# Mutating a nanobody against the L-rhamnose operon regulatory protein RhaS

Target, RhaS: MKYRELKPTIALEPYIHSFWELKGDETDSQWERNFPDGCPGLVINLGNECITDNGVLRMDFGKTYAVGTMTSFKDSFIEEGTHLFGVCLKPASFSNFYSFAALNELTGKTVQFEKSNSFSIEKLIRNPADYLNSFFVNRLQTTHNGLLQSVIADIHRSNGQLSIDHLAKRNFVTVRWLERNFKTYIGITPKAYSNIVRFQNAFALIKSSSNEQSLLDIAFECGFYDHSHLANEIKRNTGVFPSQL

Starting nanobody: EVQLVESGGGLVQPGGSLRLSCAASGFTFGRYNMSWVRQAPGKGLEWVATIGSRGSTAYYVDSVKGRFTISRDNAKKSLYLQMNSLRAEDTAVYYCARASGIVRLGEGELYFKHRGQGTLVTVSS

All structures and effects on binding here are a model's plausible predictions, not measurements.

## Step 1: N33->L/I102->F/R104->P/K113->A

In CDR1, N33 hydrogen-bonds to target G47 and N48. In CDR3, I102 sits against target F61, I121 and I125, while R104 and K113 form salt bridges with target E21 and E80.

The combination is predicted to be deleterious. No reliable pose emerges, so removing those polar partners is only a possible explanation.

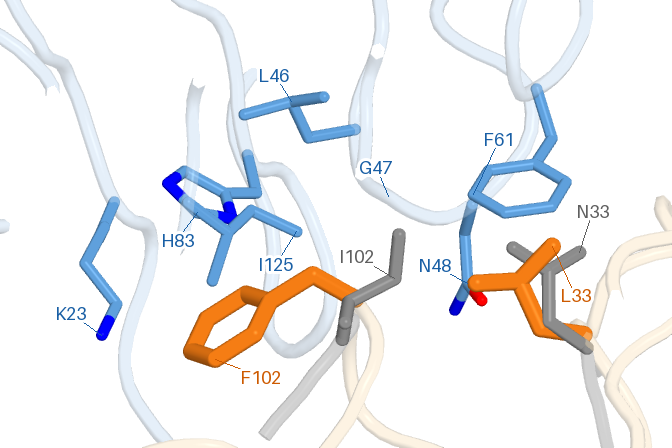
I102->F and N33->L near target G47, N48, F61 and I125, with old side chains gray, new ones orange and target residues blue. Throughout, dashed lines are the polar contacts of just the one model drawn; only those that persist from model to model count as bonds in the text.

## Step 2: I102->L/V103->T

Back on the starting design, I102 covers the target's hydrophobic F61/I121/I125 patch, and V103 has no steady partner.

This pair is predicted to be neutral and is not kept. L102 still meets target F61 and I125, and T103 only grazes the latter, suggesting a roughly even trade.

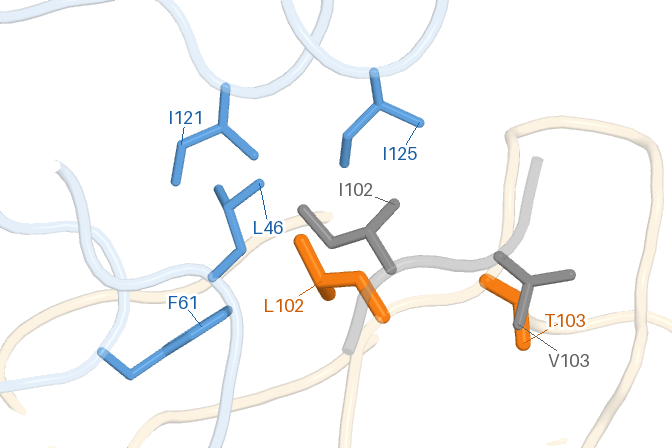
I102->L and V103->T beside target L46, F61, I121 and I125.

## Step 3: A99->S/I102->L/R104->P/L110->P

Within CDR3, A99 brushes target N48, I102 occupies the hydrophobic patch and L110 makes no lasting contact. R104 pairs with target E21 but lies near the target's positive R4 and K23.

Together these mutations are predicted to stabilize the complex, and the variant becomes the current lead. L102 gains a backbone hydrogen bond with target L46, and P104 rests on target K23. Relief of charge repulsion may contribute, though no mutation is isolated.

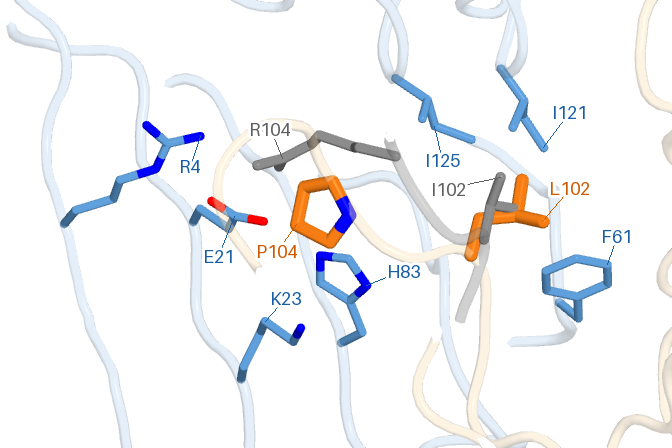
I102->L and R104->P with target R4, E21, K23, F61 and I125.

## Step 4: S56->D/V103->T

S56 in CDR2 lightly touches target D60, and V103 skims target I125.

The change is predicted to be beneficial, and both mutations carry forward. T103 hydrogen-bonds to target E21 and, through its backbone, to target K23; D56 has no steady partner. Threonine's hydroxyl plausibly suits this polar spot, but it forms no such bond in step 2, so context seems to matter.

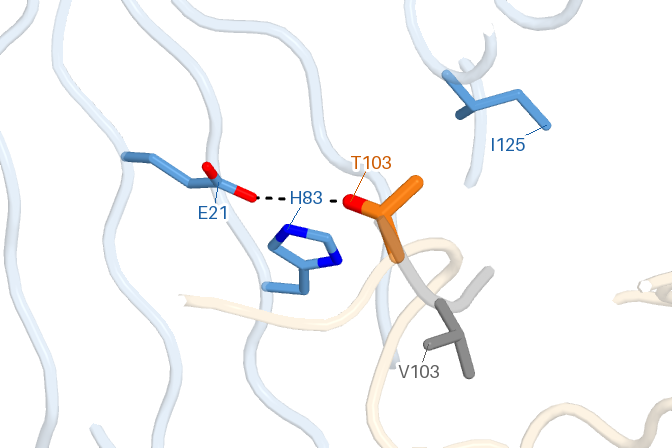
V103->T among target E21, H83 and I125.

## Step 5: P104->I

In the current lead, P104 makes only glancing contact with target E21 and K23.

Isoleucine is predicted to destabilize the complex. It reaches target P128, but neighboring T103 loses its hold on target K23 and I125. Proline's restricted backbone probably helps shape the loop.

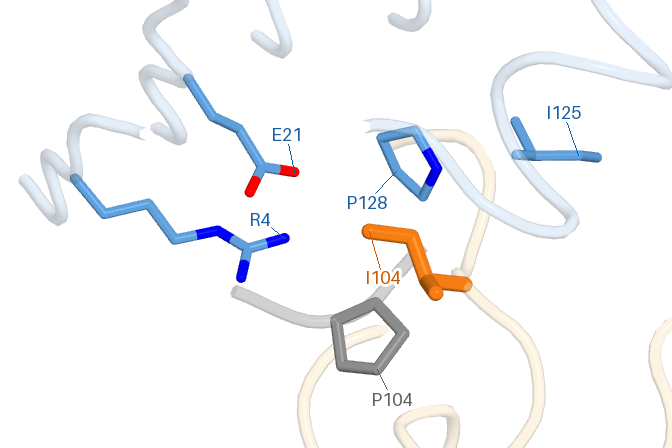
P104->I with target R4, E21, I125 and P128.

## Step 6: Y32->V/N33->D/Y59->W/L102->V

Y32 grazes target N48 and E80, and N33 bonds to target G47 and N48. Y59 in CDR2 lies on target F61, G62 and I121, and L102 on target L46, F61 and I125.

The set is predicted to be strongly deleterious, and the model cannot place the nanobody with confidence. Disturbing several neighbors of target F61 at once may be the cause.

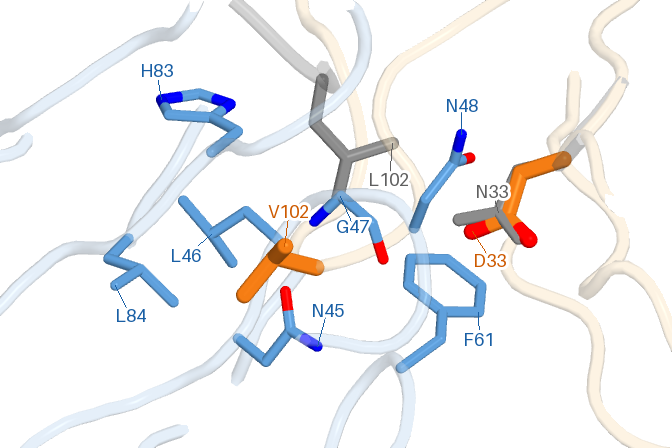
L102->V and N33->D overlaid near target L46, G47, N48 and F61.

## Step 7: S53->Y

S53 in CDR2 just reaches target E49.

A deleterious effect is predicted, although the tyrosine leans on target E49 and hydrogen-bonds to target D60. Binder Y59 loses its bond to the target G62 backbone, so accommodating the ring may disturb the fit nearby.

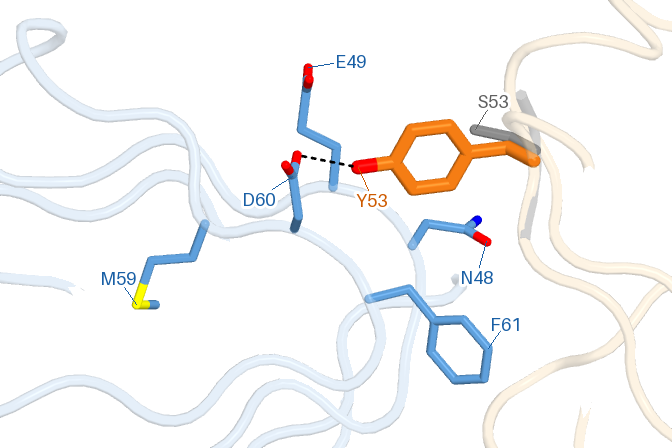
S53->Y beside target E49, D60 and F61.

## Step 8: S53->R/K113->L

S53 again starts at the edge of target E49, while K113 forms a salt bridge with target E26.

These mutations are predicted to destabilize the complex severely. R53 pairs with target E49 and E79, but binder R31 and R54 lose their bridges to target E79 and D60, and L113 finds no partner. The new arginine may compete with existing ones, though its effect cannot be separated from losing the lysine.

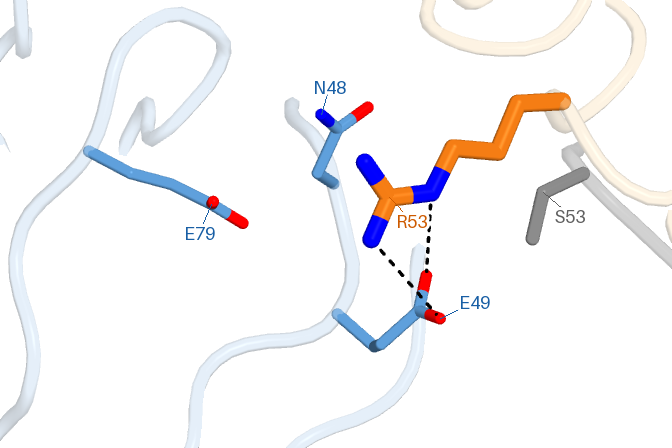
S53->R with target N48, E49 and E79.

## Step 9: N33->D/T50->D/Y59->M/L102->Q

N33, T50, Y59 and L102 converge from the three CDRs on target F61.

Replacing them is predicted to be highly deleterious, with no trustworthy pose. Charged and polar groups are costly to bury, which likely makes them poor neighbors for that aromatic ring.

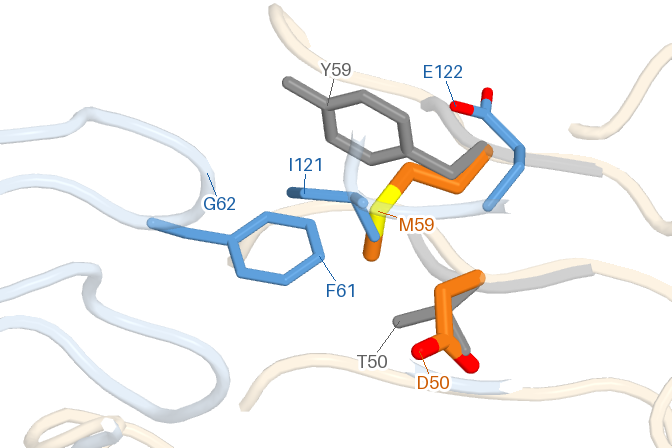
Y59->M and T50->D overlaid near target F61, G62, I121 and E122.

## Step 10: L102->W

L102 nestles among target L46, F61 and I125, with a backbone hydrogen bond to target H83.

Tryptophan alone is predicted to destabilize the complex greatly. It contacts target F61, I121 and I125 but gives up L46 and H83, and binder S100 loses its backbone bond to target K23. The ring is probably too bulky for the loop to seat properly.

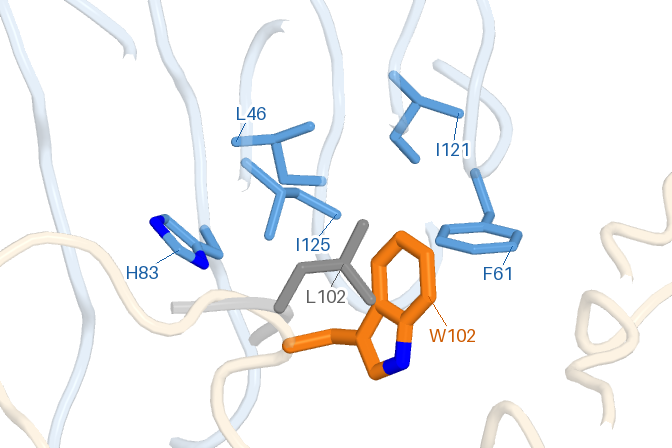
L102->W among target L46, F61, H83, I121 and I125.

## Step 11: L102->I/P104->G

L102 fills that same hydrophobic site, and P104 sits lightly against target E21 and K23.

The predicted effect is strongly deleterious. I102 retains target F61 and I125, but binder S100 and T103 lose their backbone bonds to target K23. Flexible glycine, beta-branched isoleucine or both may alter the loop's shape.

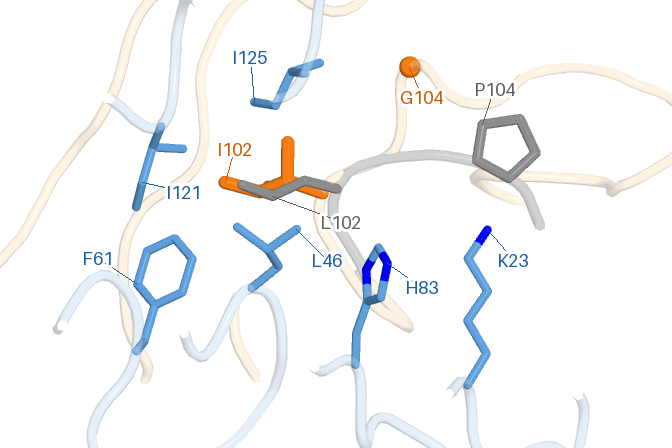
L102->I and P104->G near target K23, L46, F61 and I125.

## Step 12: Y32->N/G101->V

Y32 brushes target N48 and E80; G101 in CDR3 passes close to target K23, L46 and H83.

This pair is predicted to be deleterious. N32 bonds to target N48 and V101 meets target I125, but binder L102 comes off target L46 and F61. A side chain at 101 may push its neighbor out of place.

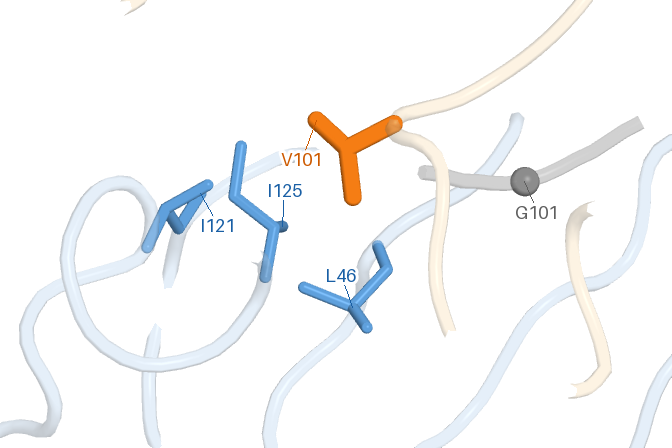
G101->V with target L46, I121 and I125.

## Step 13: N33->F/L105->Y

N33 bonds to target G47 and N48, while L105 in CDR3 lies across the target strand residues K2, Y3, R4, E21 and K23.

A large destabilization is predicted, and no dependable pose results. Phenylalanine cannot make asparagine's side-chain hydrogen bond, which makes it a suspect, but the tyrosine may share the blame.

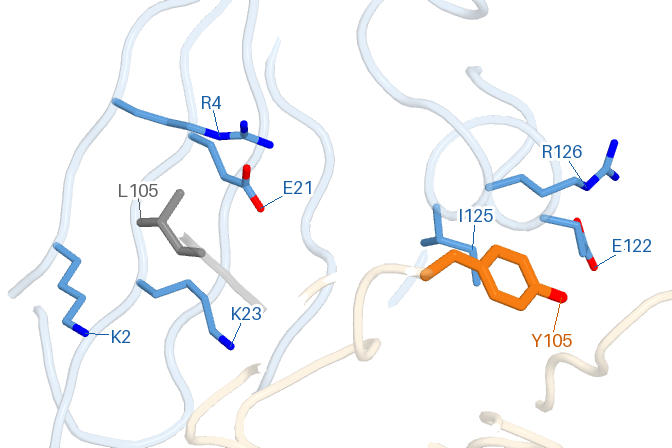
L105->Y overlaid near target K2, R4, E21 and K23.

## Step 14: H114->P

H114, at the end of CDR3, hydrogen-bonds to target E80.

Proline here is predicted to be strongly deleterious. That bond disappears, and distant binder L102 loses contact with target F61 and H83. Constraining the backbone at the base probably distorts the whole loop.

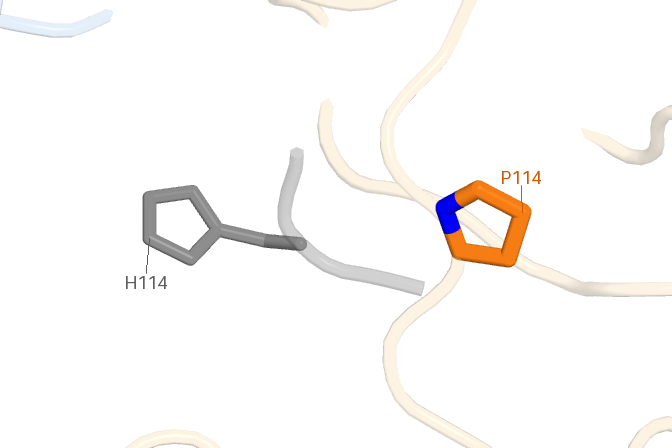
H114->P, with no target residue close enough to draw.

## Step 15: L105->W

L105 spans the target strands carrying K2, Y3, R4, E21 and K23.

This mutation is predicted to stabilize the complex and joins the current lead. W105 keeps those contacts, adds target L22 and makes a backbone hydrogen bond to target R4. Its broad ring likely suits a surface lined with long lysine and arginine side chains.

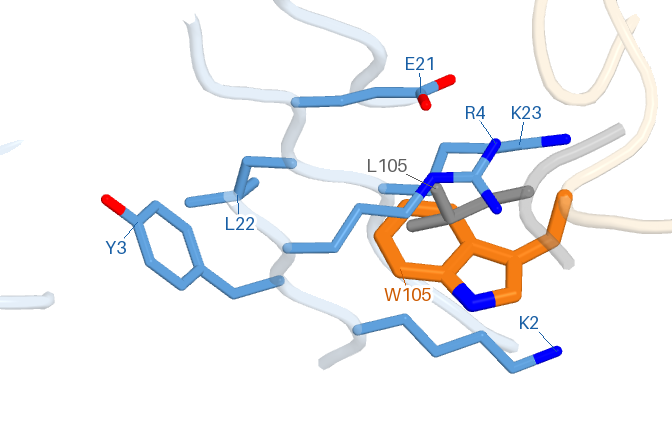
L105->W against target K2, Y3, R4, E21, L22 and K23.

## Step 16: G52->A/T57->V

In CDR2, G52 grazes target F61 and T57 rests against it.

The swap is predicted to be neutral, leaving the current lead unchanged. A52 moves onto target F61 as V57 eases off, so the effects may cancel.

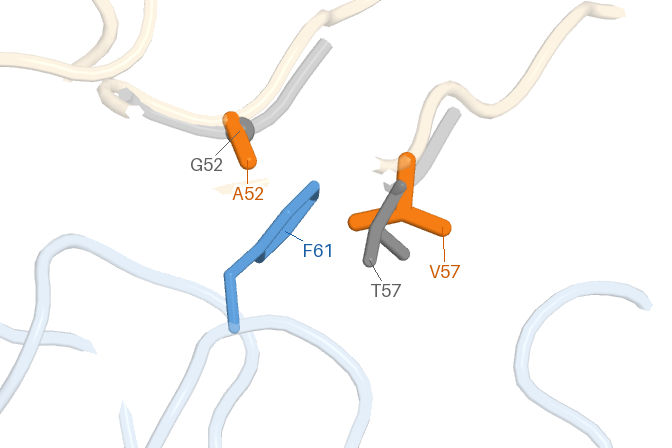
T57->V and G52->A around target F61.

## Step 17: T50->Y/H114->Y

T50 contacts target F61, and H114 bonds to target E80.

The tyrosines are predicted to destabilize the complex substantially. Each keeps its partner, but the pose shifts, separating framework W47 from target I125 and breaking the bridge from binder K65 to target E122. Extra bulk at either site could force that movement.

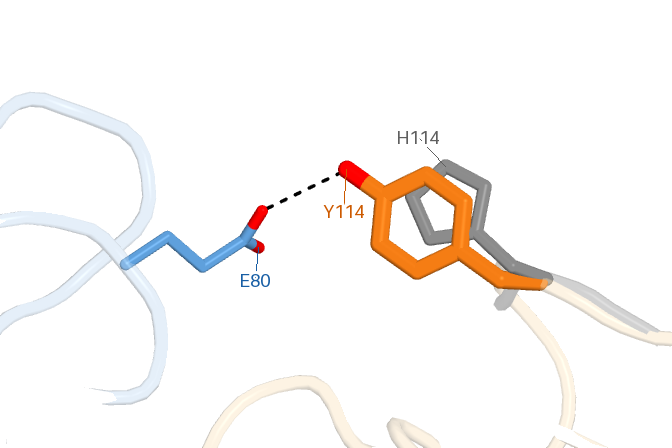
H114->Y beside target E80.

## What this target wants from a binder

The best design comes from step 15. It carries S56->D/A99->S/I102->L/V103->T/R104->P/L105->W/L110->P and is predicted to form a far more stable complex than the starting nanobody.

Final nanobody: EVQLVESGGGLVQPGGSLRLSCAASGFTFGRYNMSWVRQAPGKGLEWVATIGSRGDTAYYVDSVKGRFTISRDNAKKSLYLQMNSLRAEDTAVYYCARSSGLTPWGEGEPYFKHRGQGTLVTVSS

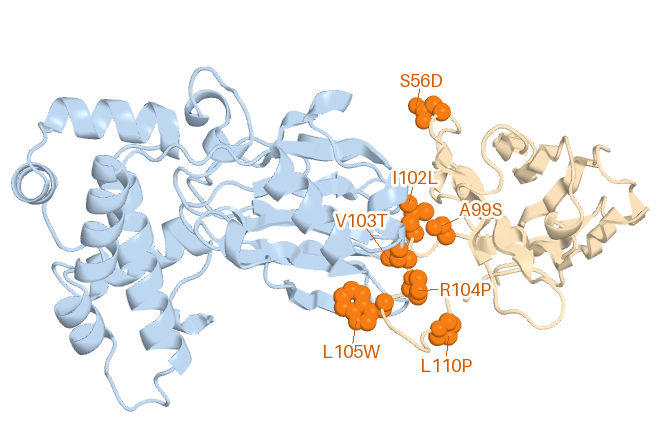
The final complex, with the target pale blue, the binder pale orange and mutated side chains as orange spheres.

The predictions favor hydrophobic side chains sized to their sites: leucine at binder 102 for target L46, F61 and I125, and tryptophan at 105 for the target strands around R4 and K23. They also favor a CDR3 that keeps its backbone bonds to target K23, with glycine at 101, threonine at 103 and proline at 104.

Around target F61, the preferred binder residues remain N33, T50 and Y59, although these are only ever changed alongside other positions. Polar contacts complete the modelled interface: binder R31 with target E79, R54 with target E49 and D60, K65 with target E122, K113 with target E26, and R98 and H114 with target E80.

The predictions argue against added bulk at binder 53 or 102, proline at 114 and, more tentatively, a side chain at 101 or acidic groups beside target F61. They tend to favor a new contact when the existing packing and backbone hydrogen bonds survive it.